# A nanobody against the DNA-binding protein KGY66_03395

How does a binder grip a surface where hydrocarbon, charge and bare backbone lie side by side? The site on KGY66_03395, from a Thermoplasmatota archaeon, poses this problem. Its helices mix leucines with long charged side chains, and a glycine-rich loop runs between them. Burying the leucines releases water, but any polar group buried with them needs a new partner.

Target sequence (possibly one domain of the protein): MADEDELEELKKKKMQELKEKQGSEEVQEEAKQQMEAQKKAMLRKVMTPDARERLGRVRMARPQLAEQIESQIIALAQRGGTEGKIDDETLKKLLKKLSGQKKEINIKRR

Starting nanobody: DVQLQESGGGLVQAGGSLRLSCAASGSISDFLFVGWWRQAPGKEREFVARIIVEASTYLADSVKGRFTISIDSAENTLALQMNRLKPEDTAVYYCFAYRGAEYWGQGTQVTVSS

This is the structural model for those sequences.
Amino acid sequence: MADEDELEELKKKKMQELKEKQGSEEVQEEAKQQMEAQKKAMLRKVMTPDARERLGRVRMARPQLAEQIESQIIALAQRGGTEGKIDDETLKKLLKKLSGQKKEINIKRR
Amino acid sequence: DVQLQESGGGLVQAGGSLRLSCAASGSISDFLFVGWWRQAPGKEREFVARIIVEASTYLADSVKGRFTISIDSAENTLALQMNRLKPEDTAVYYCFAYRGAEYWGQGTQVTVSS
């Protein structure tokens, strides 16, 4: 008798907690999607299609390197003076320089 | 910490030329971006030219065809060759370098008289 009323109260409380968690997660996910869309728009403004394709491949294989290079390119874009886009050859050189900066010359891949 | 020092500024008549140099305390080849910006009295600092990873050069539209940016590896300097100067080019010119952080020189004055 009282057990059914207590169960109903517990269900209502649990449903409200789930709704609050779902709402917070939805807001966080939407903010993340907005940030990624803004990043993609900035990269399209300052990079050629071939360079963006290479960056996409880097993101698949080495996501932390991709984030590192993206932040450097975005820093350049935010300074203004975006005449001319970063092409694929320039991106390759940026990637080589960044992938080597954390390692000393005497630490080599075999 | 990187230190940048500009030289080569001065007074020149319109139509003349100047060559600015920027010496760096570290190797210029270690930077991702290097370049020149300028600021005229009462105006915001504006982009002039840059080099990305010693390869791609970029010039502001207002200076294309008149200015050339280059790196002298033997001297470890960044240069800005300025030809056919106009009074509108009068400004303080700043050397700029980027490697995870921004580094600016103290600036050198360029004055172009009519």
């Amino acid at each position: 008798m009282a057990d059914e009323d207590e169960l109903e109260e517990l269900k209502k409380k649990k449903m409200q907690e789930l709704k609050e968690k779902q709402g917070s997660e939805e807001v966080q996910e939407e903010a993340k999607q907005q940030m990624e869309a803004q990043k993609k728009a900035m990269l399209r403004k300052v990079m050629t299609p071939d360079a963006r394709e290479r960056l996409g491949r880097v993101r698949m294989a080495r996501p932390q390197l991709a984030e590192q290079i993206e932040s450097q390119i975005i820093a350049l874009a935010q300074r203004g003076g975006t005449e001319g886009k970063i092409d694929d050859e320039t991106l390759k050189k940026l990637l080589k320089k960044l992938s080597g900066q954390k390692k000393e010359i005497n630490i080599k891949r075999r | 910490d990187v230190q940048l020092q500009e030289s080569g500024g001065g007074l020149v008549q319109a139509g003349g030329s100047l060559r600015l140099s920027c010496a760096a305390s570290g190797s210029i080849s270690d930077f991702l971006f290097v370049g020149w910006w300028r600021q005229a009295p009462g105006k915001e600092r504006e982009f002039v030219a840059r080099i990305i990873v010693e390869a791609s050069t970029y010039l502001a539209d207002s200076v294309k065809g008149r200015f050339t940016i280059s790196i002298d590896s033997a001297e470890n300097t960044l240069a800005l060759q300025m030809n056919r100067l106009k009074p509108e080019d009068t400004a303080v010119y700043y050397c700029f370098a980027y490697r995870g952080a921004e580094y600016w020189g103290q600036g050198t004055q360029v004055t172009v008289s009519s």

Residues are numbered sequentially along each chain, not by an antibody scheme. All structures and binding outcomes here are computational predictions, not experimental measurements.

One target helix presents Q72, A75, L76 and R79, the loop spans G81 to D87, and the next helix presents E89, T90, K93, L94 and K97. The nanobody meets them with its binding loops (CDR1, CDR2 and CDR3) and part of its framework. Each candidate carries replacements in the nanobody and is compared with the reference, the best design so far.

## 1. F33→E + R50→D + Y98→L

This candidate is strongly disfavored by the calculation and has no reliable pose. In the reference, F33 of CDR1 covers target Q72 and L76, R50 of CDR2 hydrogen-bonds to the backbone of target G81, and Y98 of CDR3 hydrogen-bonds to Q72. Carboxylates are plausibly poor neighbors for L76, and leucine lacks tyrosine's hydroxyl.

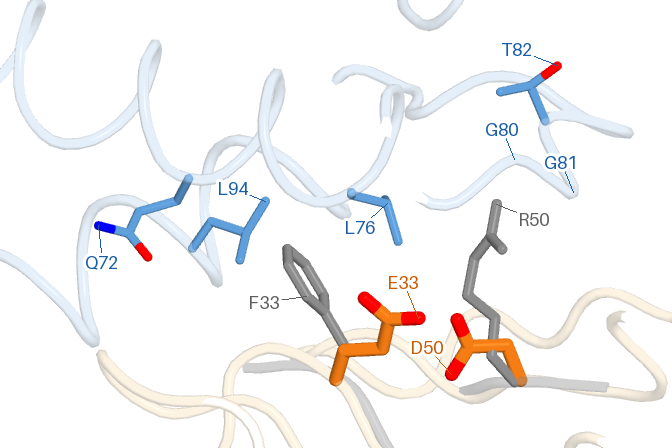
R50→D and F33→E, overlaid on the reference pose near target Q72, L76 and G81, with old side chains gray, new ones orange and target residues blue. Here and below, any dashes link polar atoms that lie close in one sampled model; some don't hold up in repeat predictions, and the text doesn't count them.

## 2. F33→L + R50→Y + A55→L

The result is a much poorer predicted binder, which cannot be placed with confidence. Leucine keeps position 33 nonpolar and adds bulk at position 55 in CDR2, beside target K93. Tyrosine may fail to reproduce arginine's flexible reach to the target loop, though the effects cannot be separated.

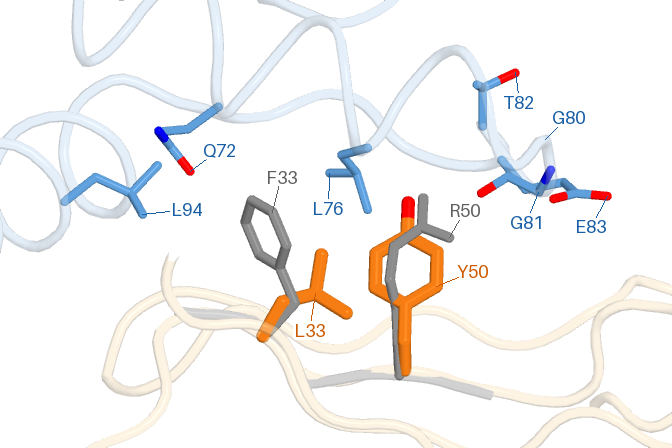
R50→Y and F33→L, overlaid on the reference pose near target Q72, L76 and G81.

## 3. F33→V + I52→G + Y98→K

These replacements are predicted to destabilize the complex severely, leaving its geometry uncertain. I52 of CDR2 normally rests against target I86, T90 and L94. Removing that side chain along with the rings at 33 and 98 probably strips away much of the nonpolar contact.

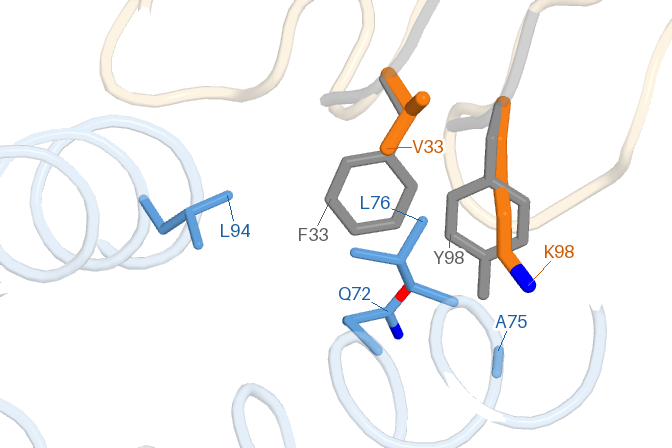
Y98→K and F33→V, overlaid on the reference pose near target Q72, A75 and L76.

## 4. F31→Y + R50→V + V53→Q

The calculation disfavors this combination. Q53 keeps valine's contacts with target K93, L94 and K97, while position 31 of CDR1, already marginal, has no steady partner. V50 only grazes target L76 and G81 and cannot form arginine's hydrogen bond. That loss is a plausible cause, which a new bond from framework W37 to the target R79 backbone apparently does not offset.

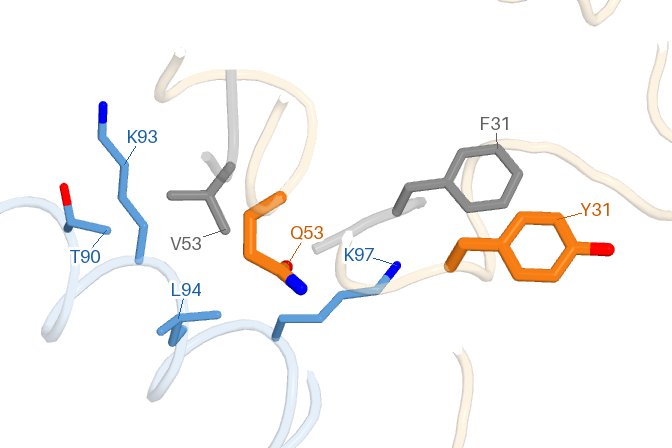
V53→Q and F31→Y, with target T90, K93, L94 and K97.

## 5. A55→I

This single replacement gives a poorer predicted binder. Isoleucine extends alanine's contact with target K93 to L94, but CDR1 loses ground: S29 gives up its backbone hydrogen bond to target K97, and L32 leaves L94 and K97. In this setting, the added bulk seems to shift the nanobody at the expense of a neighboring loop.

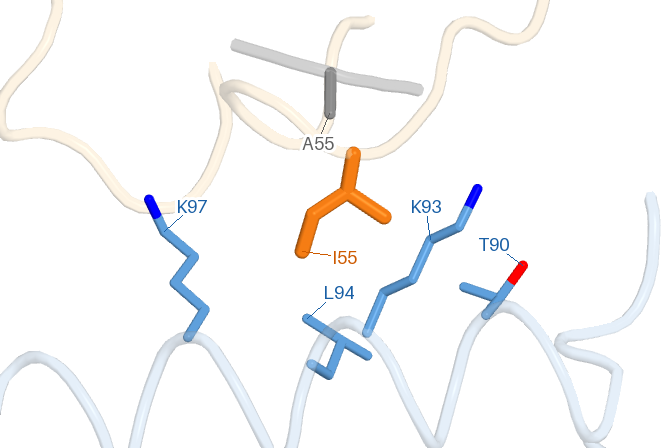
A55→I near target T90, K93, L94 and K97, with the old binder overlaid on the new pose.

## 6. S29→W + R50→H + Y58→W

A large destabilization is predicted, and no dependable pose emerges. Y58 of CDR2 had lain against target G84 and hydrogen-bonded to the K85 backbone. Tryptophan there and a shorter side chain at 50 may together spoil recognition of the target loop, while W29 adds bulk near target K97.

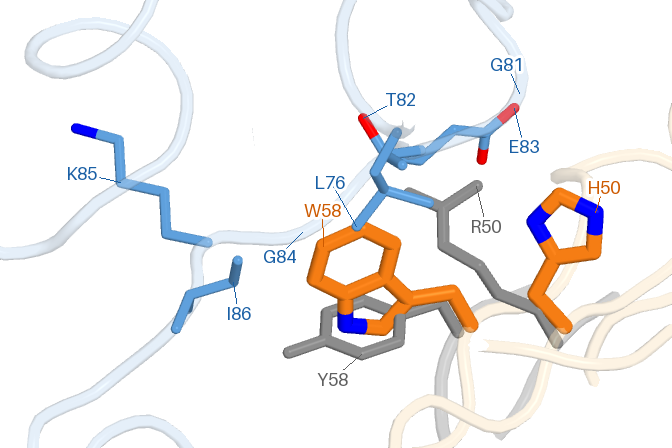
Y58→W and R50→H, with target L76 and loop residues G81 to I86.

## 7. S29→Y + F31→D + R50→G

The candidate is heavily disfavored by the calculation, with its placement unresolved. An aspartate at 31 might be expected to attract target K97, but no such pairing can be established. Glycine at 50 removes the whole side chain that reached target L76 and G81, a likely cost.

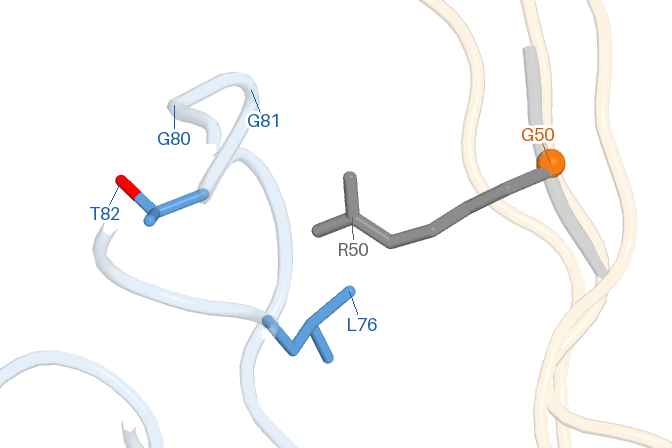
R50→G, overlaid on the reference pose near target L76, G80, G81 and T82.

## 8. F33→M + V53→A + R99→F

This set is predicted to stabilize the complex and becomes the reference. Flexible M33 keeps contact with target L76 but leaves Q72, and A53 keeps K93 and L94 but leaves K97. In CDR3, F99 meets target L98, where arginine had only brushed target Q101.

Target K97 now forms a salt bridge with the nanobody's E54 and a hydrogen bond with F31 through the backbone. Trimming position 53 may make room for this arrangement, although no replacement is tested alone.

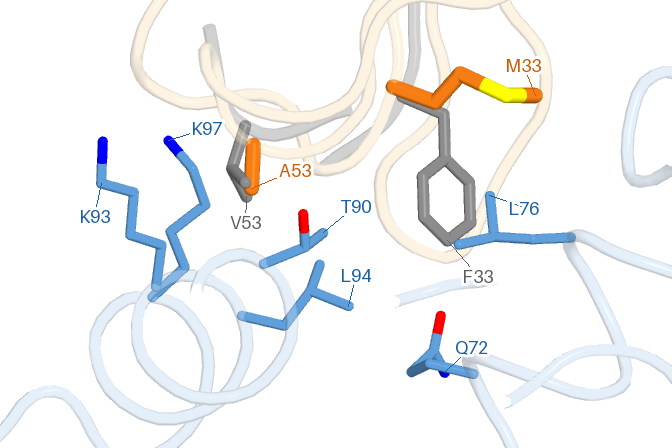
V53→A and F33→M, with target Q72, L76, K93, L94 and K97.

## 9. I52→D + Y98→W + E102→Y

Predicted binding is far poorer, and the pose is in doubt. Aspartate puts a charge where I52 covered target T90 and L94. Tryptophan enlarges the ring lying against target A75, L76 and R79, and tyrosine removes the carboxylate by which E102 of CDR3 paired with R79. Any of these could contribute.

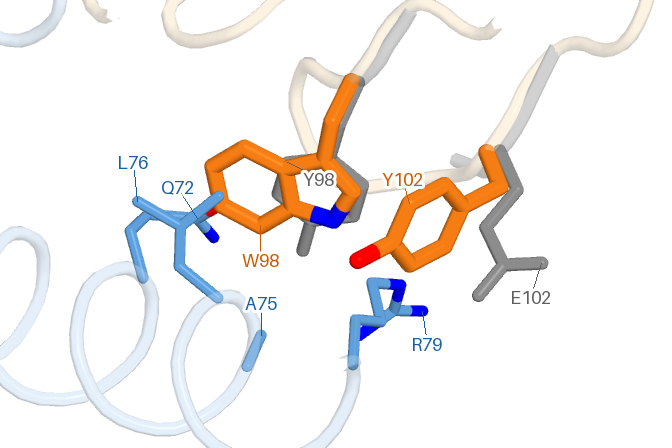
Y98→W and E102→Y, overlaid on the reference pose near target Q72, A75, L76 and R79.

## 10. S29→T + Y58→H + Y98→R

The calculation finds little difference, and the reference stays. T29 preserves the backbone hydrogen bond to target K97, while H58 retains G84 but loses G81 and E83. R98 keeps the bond to target Q72 without tyrosine's broad packing. New hydrogen bonds from the nanobody's W37, R50 and S56 may balance these losses.

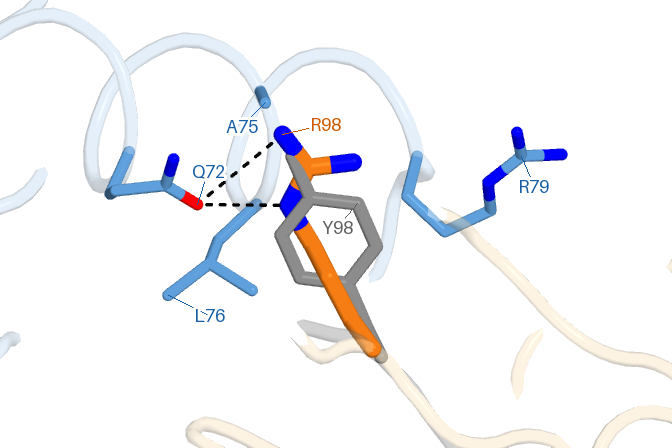
Y98→R, with target Q72, A75, L76 and R79.

## 11. R50→H + E54→L + G100→N

These replacements are strongly disfavored by the calculation. R50 in the reference bonds to the backbone of target G81 and G84, whereas histidine reaches only G81. L54 abandons the salt bridge to target K97, and F31 loses its bond to that residue too. N100 of CDR3 gains a hydrogen bond to target Q72, apparently too little compensation.

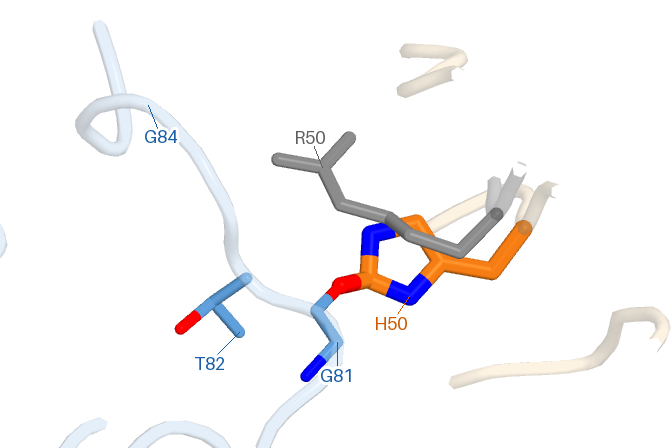
R50→H, with target G81, T82 and G84.

## 12. S56→N

Asparagine gives a better predicted binder, which becomes the reference. Serine at this CDR2 position simply rested against target T90. The longer amide keeps that contact and hydrogen-bonds to both T90 and the target K85 backbone, while the nanobody's L32 and I52 gain contact with L76. The gain belongs to this replacement, probably because an amide can donate and accept bonds across the junction of loop and helix.

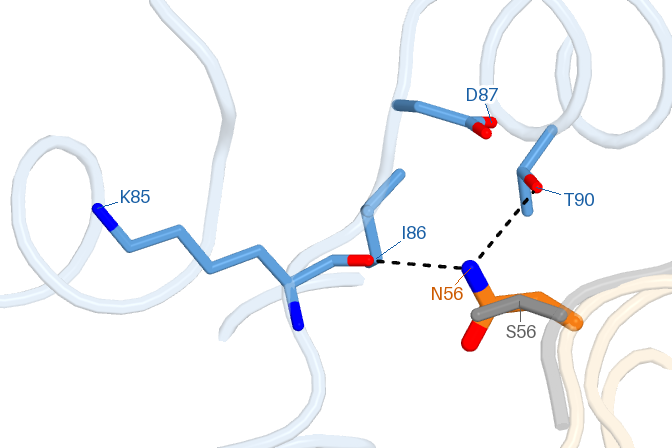
S56→N, with target K85, I86, D87 and T90.

## 13. A55→I + F99→G + E102→D

The calculation favors this candidate, and it is carried forward. I55 spreads across target E89, T90 and K93, where alanine met only K93. G99 gives up the contact with target L98, and the shorter D102 keeps the salt bridge to R79 with less packing.

Unlike in candidate 5, isoleucine lies toward target E89 rather than L94, and CDR1 keeps its hold on K97. The intervening or accompanying replacements may allow this fit, so the gain cannot be assigned to I55 alone.

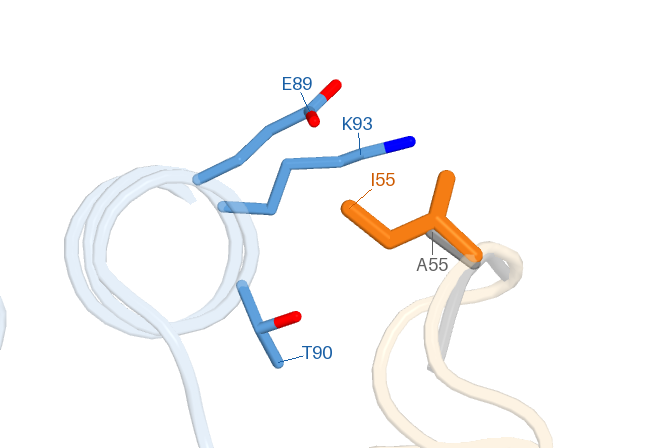
A55→I, with target E89, T90 and K93.

## 14. F31→Q + N56→Y + Y98→N

The complex is predicted to be much less stable, and no trustworthy pose is found. Tyrosine at 56 probably cannot reproduce the amide's bonds to target K85 and T90, and N98 is likely too small to cover A75, L76 and R79 as the ring did. The role of Q31 is unclear.

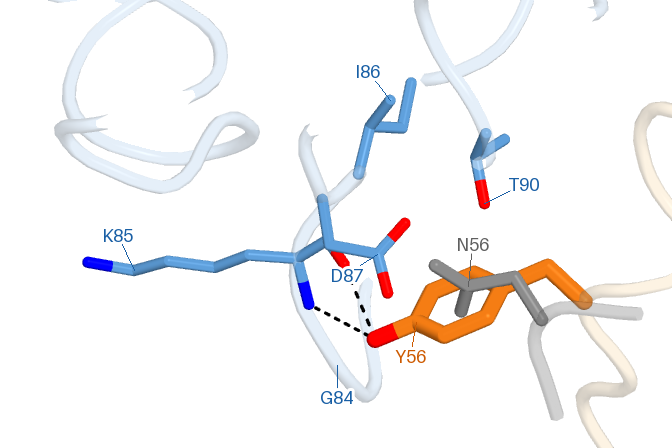
N56→Y, with target G84, K85, D87 and T90.

## 15. F31→Y

Predicted binding is essentially unchanged, so F31 is retained. Y31 loses the backbone hydrogen bond to target K97 and only skims that residue, and I55 loses contact with target T90. Neither contact appears decisive.

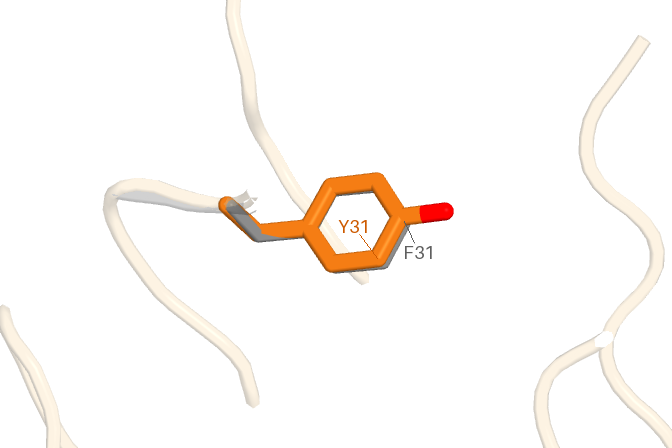
F31→Y, with no target residue close enough to be drawn.

## 16. I55→V

The calculation is indifferent to this replacement, and I55 stays. Valine touches the same target residues, E89, T90 and K93, which suggests that a small branched side chain already covers the useful surface.

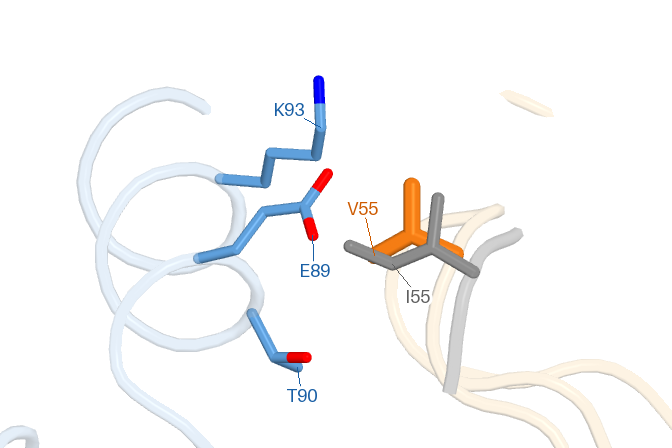
I55→V, with target E89, T90 and K93.

## 17. M33→T + I55→R + Y98→R

This is a far poorer predicted binder, with no credible placement. Threonine shortens the side chain that reached target L76 and R79, and R55 brings positive charge near K93 as well as E89. R98 was tolerated in candidate 10, so the cause may lie in the other replacements, or in thinning positions 33 and 98 together over L76.

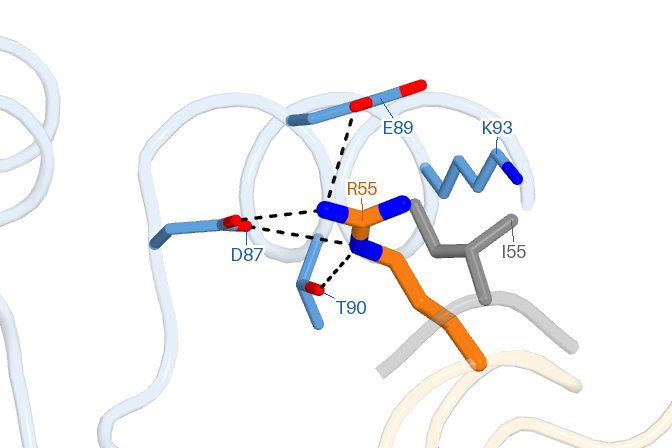
I55→R, with target D87, E89, T90 and K93.

## 18. L32→F + R50→Q + D102→W

A severe loss of stability is predicted, with the pose again undetermined. Phenylalanine may crowd the space L32 fills among target Q72, L94 and K97. Glutamine has less reach than arginine toward the target loop, and tryptophan cannot form the salt bridge to target R79.

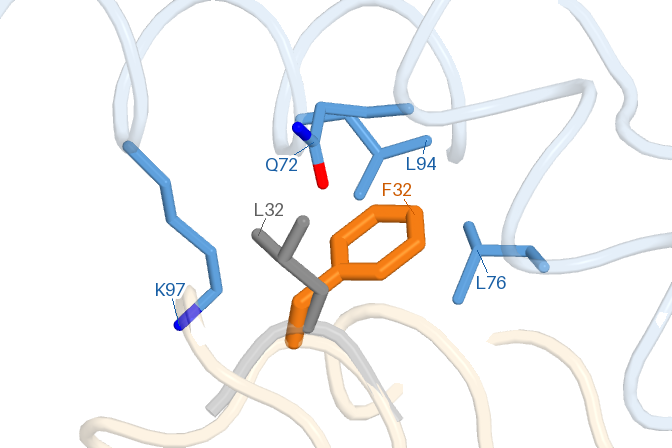
L32→F, overlaid on the reference pose near target Q72, L76, L94 and K97.

## What this target asks of a binder

Candidate 13 is the best design, a far better predicted binder than the start, with a confidently modelled interface. It carries F33→M + V53→A + A55→I + S56→N + R99→G + E102→D.

Final nanobody: DVQLQESGGGLVQAGGSLRLSCAASGSISDFLMVGWWRQAPGKEREFVARIIAEINTYLADSVKGRFTISIDSAENTLALQMNRLKPEDTAVYYCFAYGGADYWGQGTQVTVSS

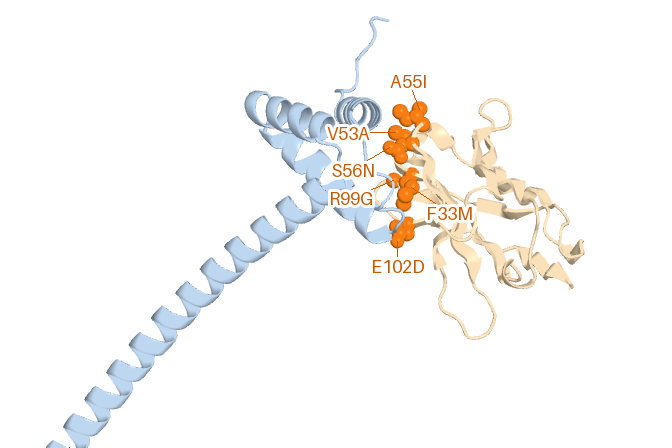
The final complex, with the target pale blue, the nanobody pale orange and side chains that differ from the start as orange spheres.

The predictions favor a nonpolar center, with nanobody L32, M33, I52 and a small A53 covering target L76 and L94. Y98 adds packing and a hydrogen bond to target Q72. Isoleucine or valine suits position 55, although the fit of isoleucine depends on the surrounding sequence.

Along the target loop, they favor side chains that bond to exposed backbone: R50 for G81 and G84, and N56 for K85 and nearby T90, with Y58 lying alongside. N56 is the only gain isolated by a single replacement. Every candidate lacking R50 fares worse, though each also carries other changes.

At the edges, the favored design pairs nanobody E54 with target K97 and an acid at 102 with target R79, while CDR1 holds K97 through backbone bonding. The predictions argue against removing those acids, putting charge or a cavity in the nonpolar center, or adding bulk that pulls CDR1 from the target.